# A Helical Minibinder on the Sheet of a DUF4440 Protein

An exposed β-sheet can place nonpolar side chains right beside charged ones. A binder must cover the former without stripping water from the latter and leaving them unpartnered. The DUF4440 domain-containing protein from Erythrobacteraceae poses this problem to a 79-residue minibinder, which lays two helices across its strands and neighboring loops.

Target sequence, possibly one domain of the protein: MADIQDRIEVLENRLMRAWLHQSAGEIRNLVQADCLMMFGTAPPVLLDRPSFIAGLERGLRCDAFRFHEVTARAYGKTAWFTGHAELDLAIGARRWTGNFLITDMWRKGTVRRRWKLAERSIAMAENNSQLSDAILALQLWR

Starting binder: MNEEEAEMQILYEIYIILVKLQMFLFRLLNEVEKNGDDDDEAKEALEILEEMIKFLAKFIRFLFRAIARIYKKAYEEKQ

A model of the two together, with the target as the first chain:
Amino acid sequence: MADIQDRIEVLENRLMRAWLHQSAGEIRNLVQADCLMMFGTAPPVLLDRPSFIAGLERGLRCDAFRFHEVTARAYGKTAWFTGHAELDLAIGARRWTGNFLITDMWRKGTVRRRWKLAERSIAMAENNSQLSDAILALQLWR
Amino acid sequence: MNEEEAEMQILYEIYIILVKLQMFLFRLLNEVEKNGDDDDEAKEALEILEEMIKFLAKFIRFLFRAIARIYKKAYEEKQ
């Protein structure tokens, strides 16, 4: 129990630090190629991994993060993480700072036996359509 | 708001409610484990909580995938 929660928390912090340092390579190491990331207020908006990584160059930033009230639990090769995070998000000149709810599903590979992020949801505590619109603009398939 | 956006919004609101319920159940599970003795009531509570959390995880993932499917369908129809 405690060992798997500690491992997932390390991975979560590595992922957020990869975002903070805008490291596309580290994000590719930690995130499955087909991972979907849901950014959520009304309506929810999805980014795939290529859109998220390209977004880094278009000013999709996380300038600060701090997790609190986190829980992680593994069931076989699937691990779930939920937690509150104070985030300082920016897209270009727009900024959203406050408490977010992060829900992540990690999967352990059968060949390499590495945990990689498979699904992510990042939601503000309060609805914010401006964030949804800003994330929508980062979708490569648009 | 068009029909697809409204459907995704409803599913997302349900999704968030279930995630919050799962977080509450995780906290409760941890409390029972932390304070646990060998009595039968504590063991039964842990079993029930674990099954509820597993079921919620499946449903939460189902909702995530349902939202994603609606998103992909709307994108393909605009092509």

Nothing here is measured in a laboratory: both the structures and the effects on binding are computed predictions. Each step modifies the template, meaning the best design so far, and is compared with it.

## The two ends of the second helix

Step 1. For K54→Q, predicted binding to the target is steady. Lysine and glutamine both rest against target Y75 from the binder's second helix, so this contact seems not to need a positive charge. The starting design remains the template.

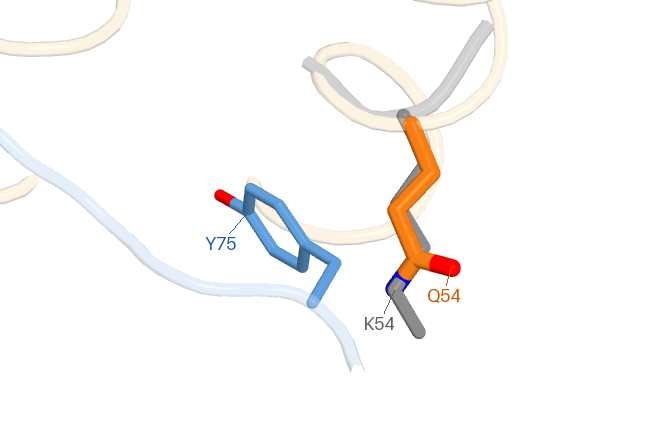
K54→Q beside target Y75, with the old side chain in gray, the new one in orange and the target in blue. Each close-up shows one of several predicted models, with close polar atoms joined by dashes; the discussion ignores those that don't recur across predictions.

Step 2. The K72→F variant is expected to bind more tightly than the template. The lysine, late in the second helix, has no lasting partner, whereas phenylalanine reaches target L36, L46 and W141. Covering this nonpolar cluster probably supplies the gain, and F72 enters the template.

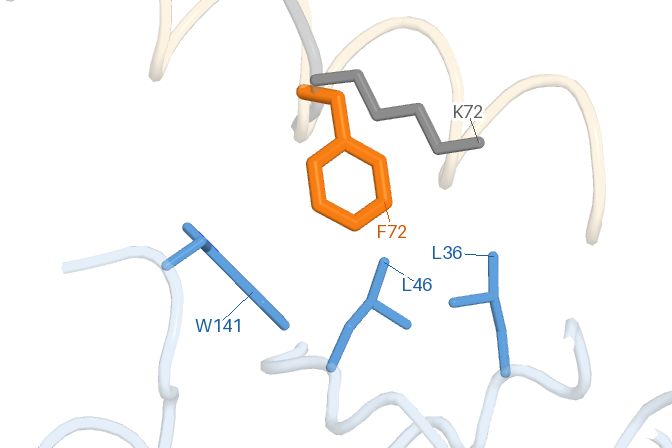
K72→F with target L36, L46 and W141.

## The sheet and its rim

Step 3. Consider E5→A with F64→D, a pair predicted to worsen binding greatly. Binder position 5 only grazes target P43 in either form. On the second helix, F64 lies against target L36, M38 and E119; aspartate gives up that packing and brings a negative charge near E119. This is the likelier cause, although the substitutions are not separated. Neither is kept.

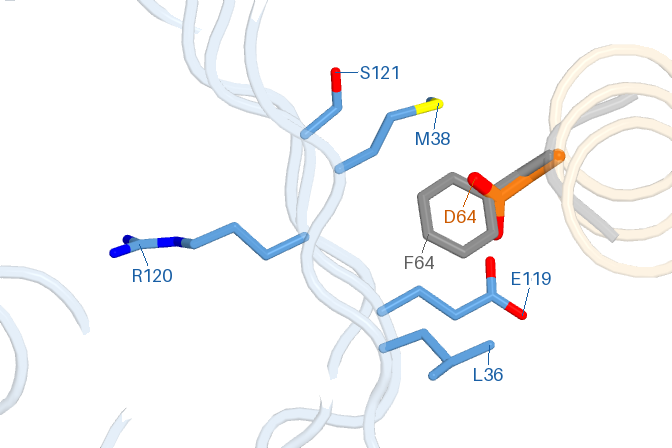
F64→D with target L36, M38, E119, R120 and S121.

Step 4. A change is made to the binder: E33→G. The computed outcome is no change in binding. In this template the glutamate, late in the first helix, only brushes target R73, so glycine apparently has little to lose. The template stands.

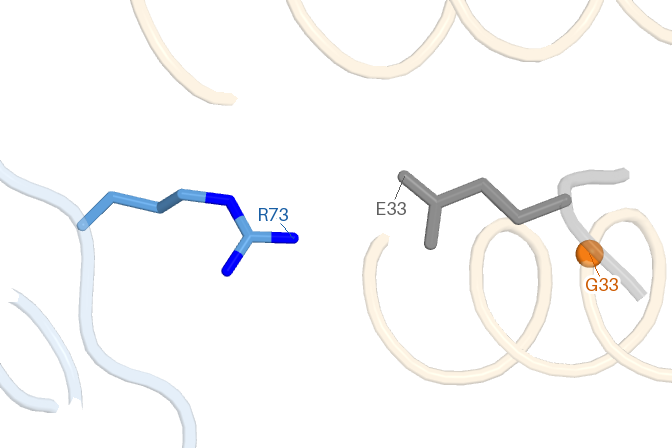
E33→G near target R73.

Step 5. All told, the variant with K20→Y and M23→H is predicted to bind more strongly. Both positions lie on the first helix. Tyrosine meets target L101, as lysine does. Histidine retains methionine's contacts with target T82, G83, H84 and L101, while adding contact with E69 and a hydrogen bond to T82. A polar ring plausibly suits this partly polar patch, but the credit belongs to the pair, and both join the template.

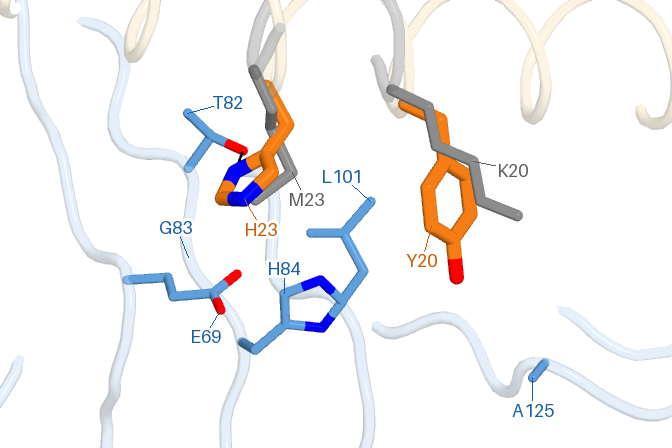
K20→Y and M23→H with target E69, T82, G83, H84 and L101.

Step 6. Under Y20→H with F64→I, predicted affinity drops sharply. Histidine still touches target L101, but isoleucine loses target L36 and M38, keeping only E119. Hydrogen bonds appear elsewhere as other packing disappears. A short, branched side chain may lack the reach needed at binder position 64, though H20 could share the blame. Both are discarded.

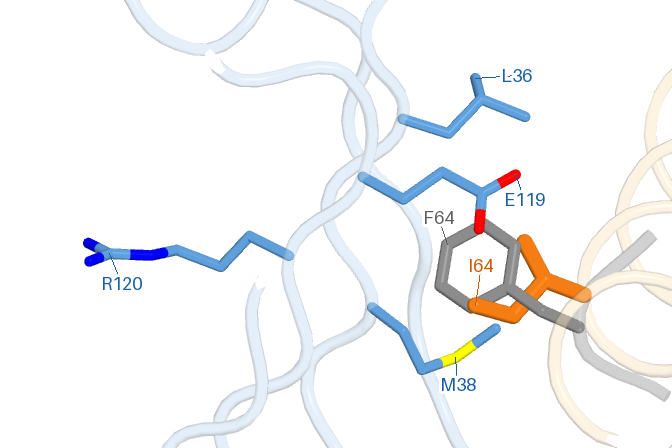
F64→I with target L36, M38, E119 and R120.

## The target's tail and the nearby strands

Step 7. For binder Y75→V, modelled binding is steady. Valine stays against target W141 but gives up tyrosine's hydrogen bond to that residue's backbone, suggesting that the bond adds little. The template keeps tyrosine.

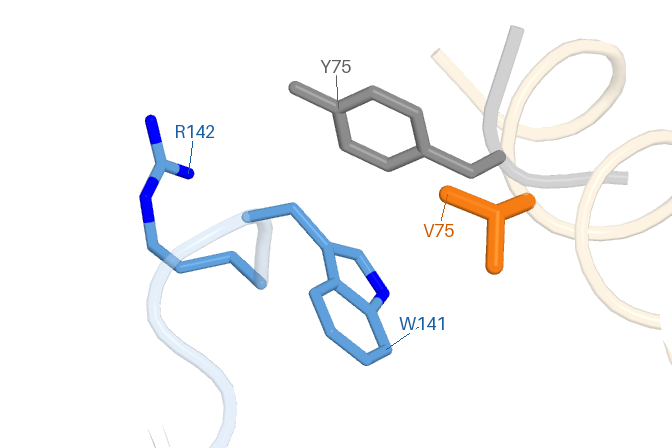
Binder Y75→V with target W141 and R142.

Step 8. The Y71→T variant is expected to bind about as well as the template. The binder's tyrosine touches target V45, L46 and Q139 and hydrogen-bonds to Q139, while threonine reaches only L46. The contacts do not explain why this loss is tolerated. The template is unchanged.

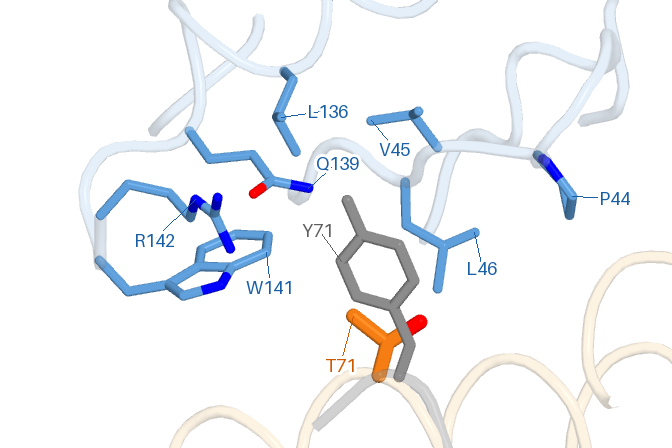
Binder Y71→T with target V45, L46, Q139 and their neighbors.

Step 9. Consider Y15→E with Y20→H, which together worsen predicted binding. On the first helix, Y15 covers target M38 and S121, which glutamate scarcely reaches; histidine again keeps target L101. Replacing a ring with a charge beside methionine is a plausible cost. However, H20 also appears in step 6, so its part remains unresolved. Neither is retained.

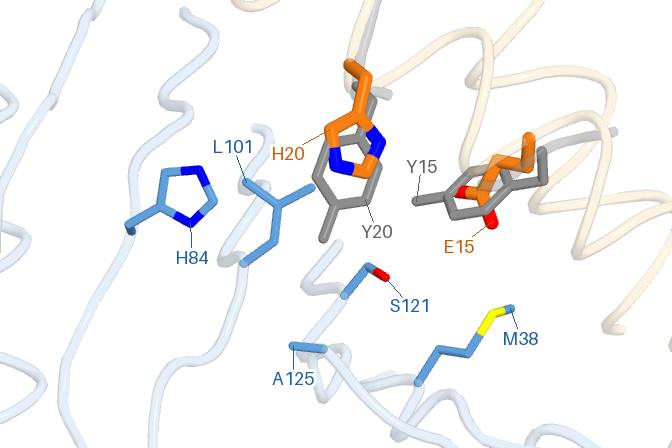
Y15→E and Y20→H with target M38, H84, L101 and S121.

Step 10. Two changes are made to the binder: Y71→F and F72→P. The predicted outcome is no change. F71 loses the hydrogen bond to target Q139 but adds target L136 and W141. Proline leaves target L36, only skims W141 and generally strains a helix. A gain may be offsetting a loss, though the pair cannot establish that. The template stays.

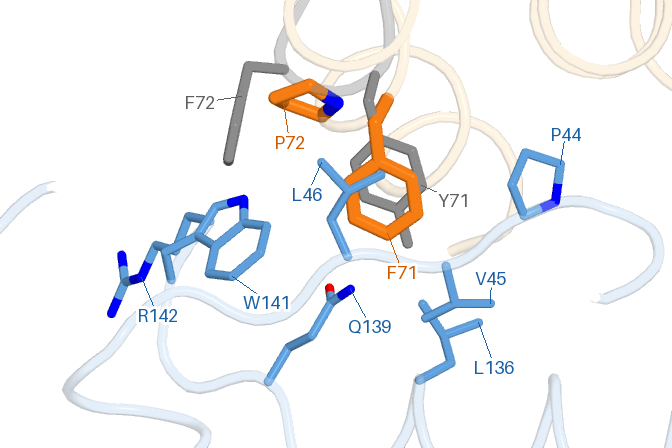
Y71→F and F72→P with target V45, L46, L136, Q139 and W141.

Step 11. All told, the variant with Q22→E and F64→Y is computed to bind more weakly. Binder position 22 trades glancing contacts with target W80 and T103 for one with T82. Y64 hydrogen-bonds to the backbone of target L36 and R120 and still meets M38 and E119, but no longer packs against L36. Burying its hydroxyl may cost more than those bonds repay, or the new charge at position 22 may be unfavorable. Both are dropped.

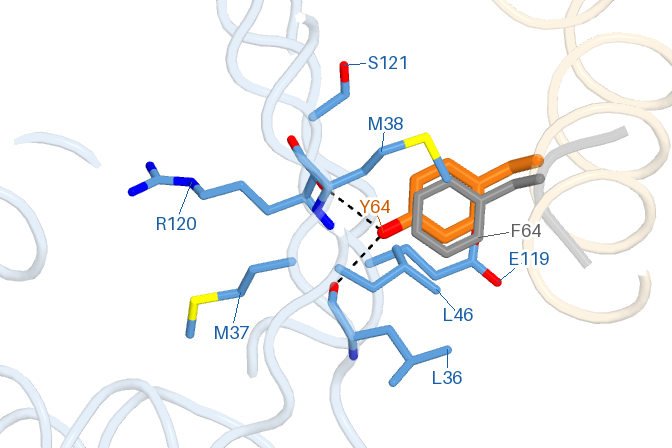
F64→Y with target L36, M38, E119, R120 and their neighbors.

## Around target R73 and Y75, and the binder's loop

Step 12. Under I53→S with K78→G, predicted affinity holds steady. On the second helix, serine replaces packing against target Y75 with a hydrogen bond, while binder E50 loses its own bond to that tyrosine. Glycine removes a positive charge near target R142. These exchanges bring no evident net benefit and are not adopted.

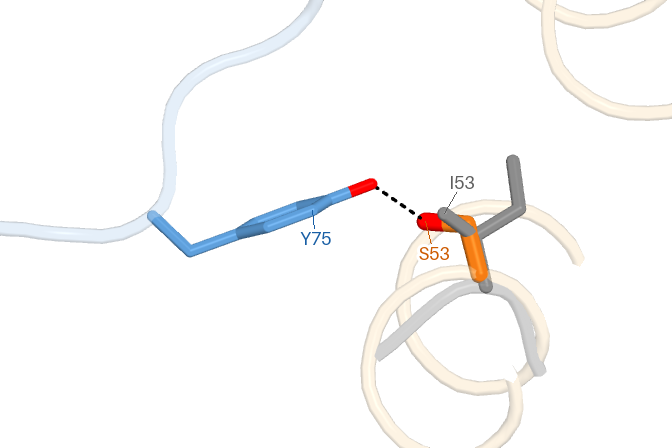
I53→S beside target Y75.

Step 13. For R27→K with L29→A, both on the first helix, computed binding is steady. Lysine lies against target T71 in place of arginine's salt bridge to target E69, and alanine preserves leucine's contact with target R73. The bridge appears dispensable, perhaps because water competes for both charges. The template is unaltered.

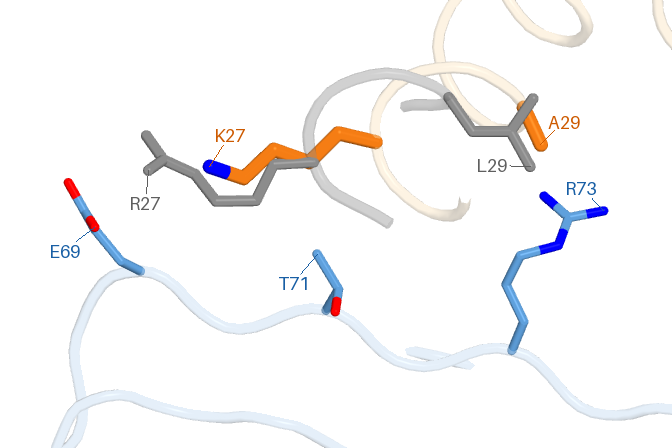
R27→K and L29→A with target E69, T71 and R73.

Step 14. The D39→S variant is expected to bind as well as the template. This position lies in the loop between the binder's helices, where neither side chain has a stable contact with the target. Aspartate stays.

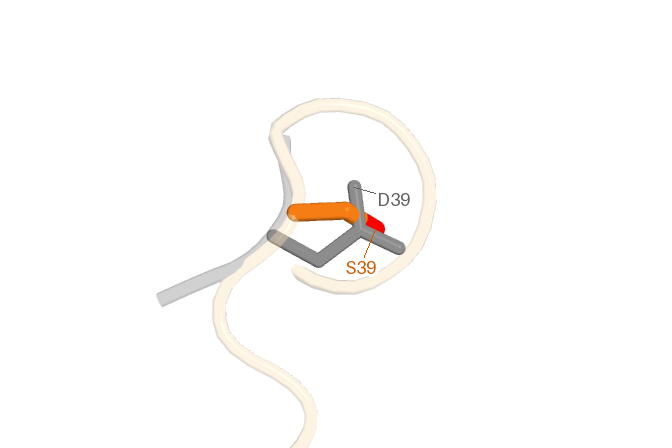
D39→S, with no target residue close enough to be drawn.

## Across the face of the sheet

Step 15. Consider Y15→F, which is predicted to leave binding alone. Phenylalanine covers target M38 and S121 just as tyrosine does. Read alongside step 9, this suggests that the ring matters more than its hydroxyl. The template retains Y15.

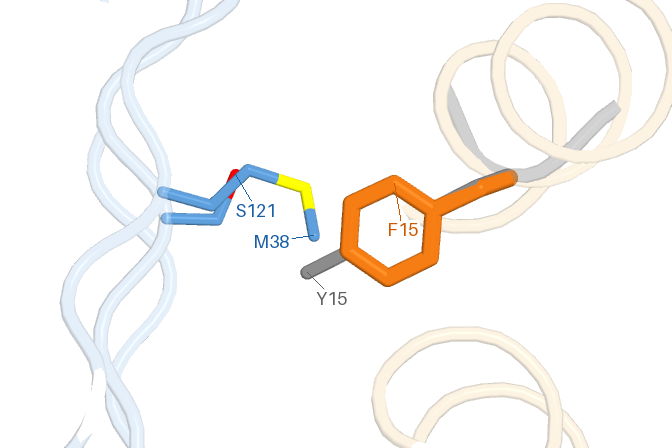
Y15→F with target M38 and S121.

Step 16. Two changes are made to the second helix: E50→D and R61→A. The modelled outcome is no change in binding. Aspartate preserves the salt bridge to target R73 and the hydrogen bond to target Y75. Alanine still touches target W80 but loses M105 and the salt bridge to E119. It also removes a like charge near target R107, which may compensate. Neither is carried forward.

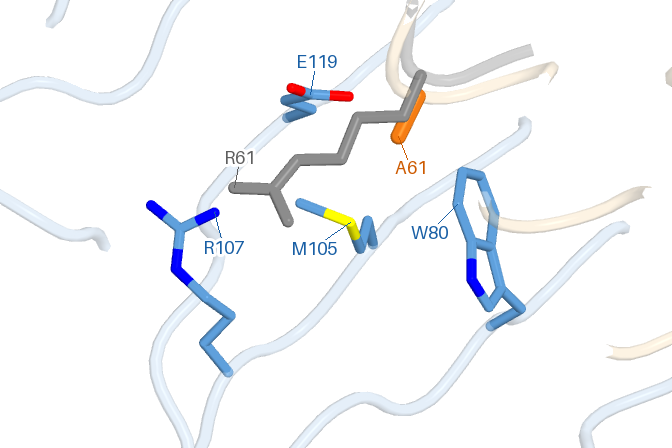
R61→A with target W80, M105, R107 and E119.

Step 17. All told, the variant with Y20→F and E33→L is predicted to bind no differently. Phenylalanine keeps the contact with target L101, so the hydroxyl seems unnecessary. Leucine forfeits the salt bridge that E33 makes with target R73 in this template, a tolerance consistent with step 4. The template stands.

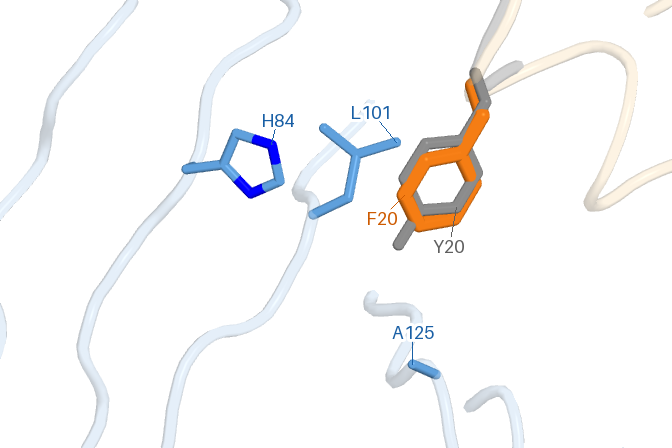
Y20→F with target H84, L101 and A125.

Step 18. Under F26→M with Y71→F, predicted affinity goes up. On the first helix, methionine keeps the ring's contacts with target T71, R73, W80 and T82 and adds A72, perhaps because a flexible chain follows the sheet more closely. F71 trades the hydrogen bond to target Q139 for contact with L136, and binder F64 and F72 both gain target L46. Better nonpolar packing is a reasonable explanation, but neither substitution is tested alone, and F71 brings no net gain beside proline in step 10. Both are kept.

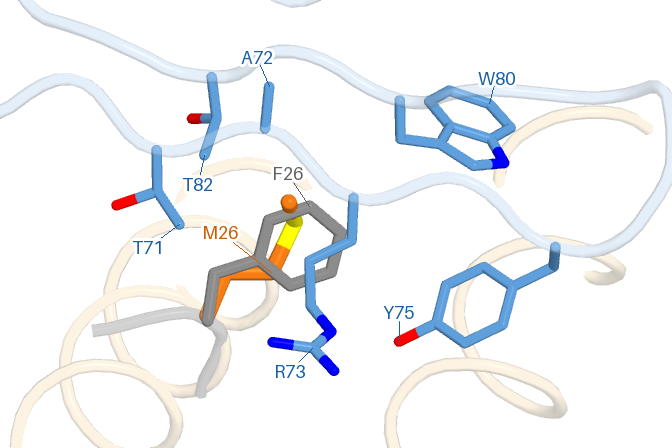
F26→M with target T71, A72, R73, Y75, W80 and T82.

## The interface as a whole

The best design is the product of step 18. It carries K20→Y, M23→H, F26→M, Y71→F and K72→F, and its predicted binding is far better than that of the starting design, with a confidently modelled interface.

Final binder: MNEEEAEMQILYEIYIILVYLQHFLMRLLNEVEKNGDDDDEAKEALEILEEMIKFLAKFIRFLFRAIARIFFKAYEEKQ

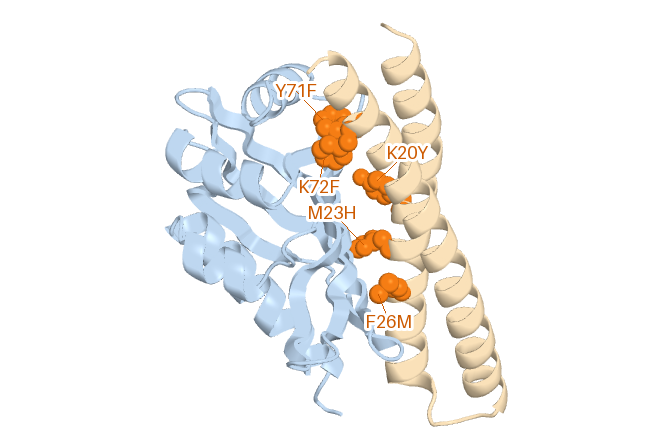
The final complex, with the target in pale blue, the binder in pale orange and side chains that differ from the start as orange spheres.

The predictions favor phenylalanines on the binder's second helix, covering target L36, M38, V45, L46, L136 and W141. F72 is the only gain isolated by a single substitution. F64 appears to be an anchor, since every variant replacing it fares worse, although each carries a second change. F71 extends this cluster, but its position also tolerates threonine.

On the first helix, they favor an aromatic ring at position 15 against target M38, tyrosine or phenylalanine at 20 against target L101, histidine at 23 near target T82, and methionine at 26 across the strands. These preferences rest largely on paired substitutions, and the hydrogen bond from H23 to target T82 disappears in several variants without a predicted penalty.

They argue against acidic residues at binder positions 15 and 64, and against isoleucine or tyrosine at 64, while histidine at 20 and glutamate at 22 remain suspect. Altering the salt bridges and hydrogen bonds around the rim makes little computed difference. What this target appears to reward most is close coverage of its nonpolar surface.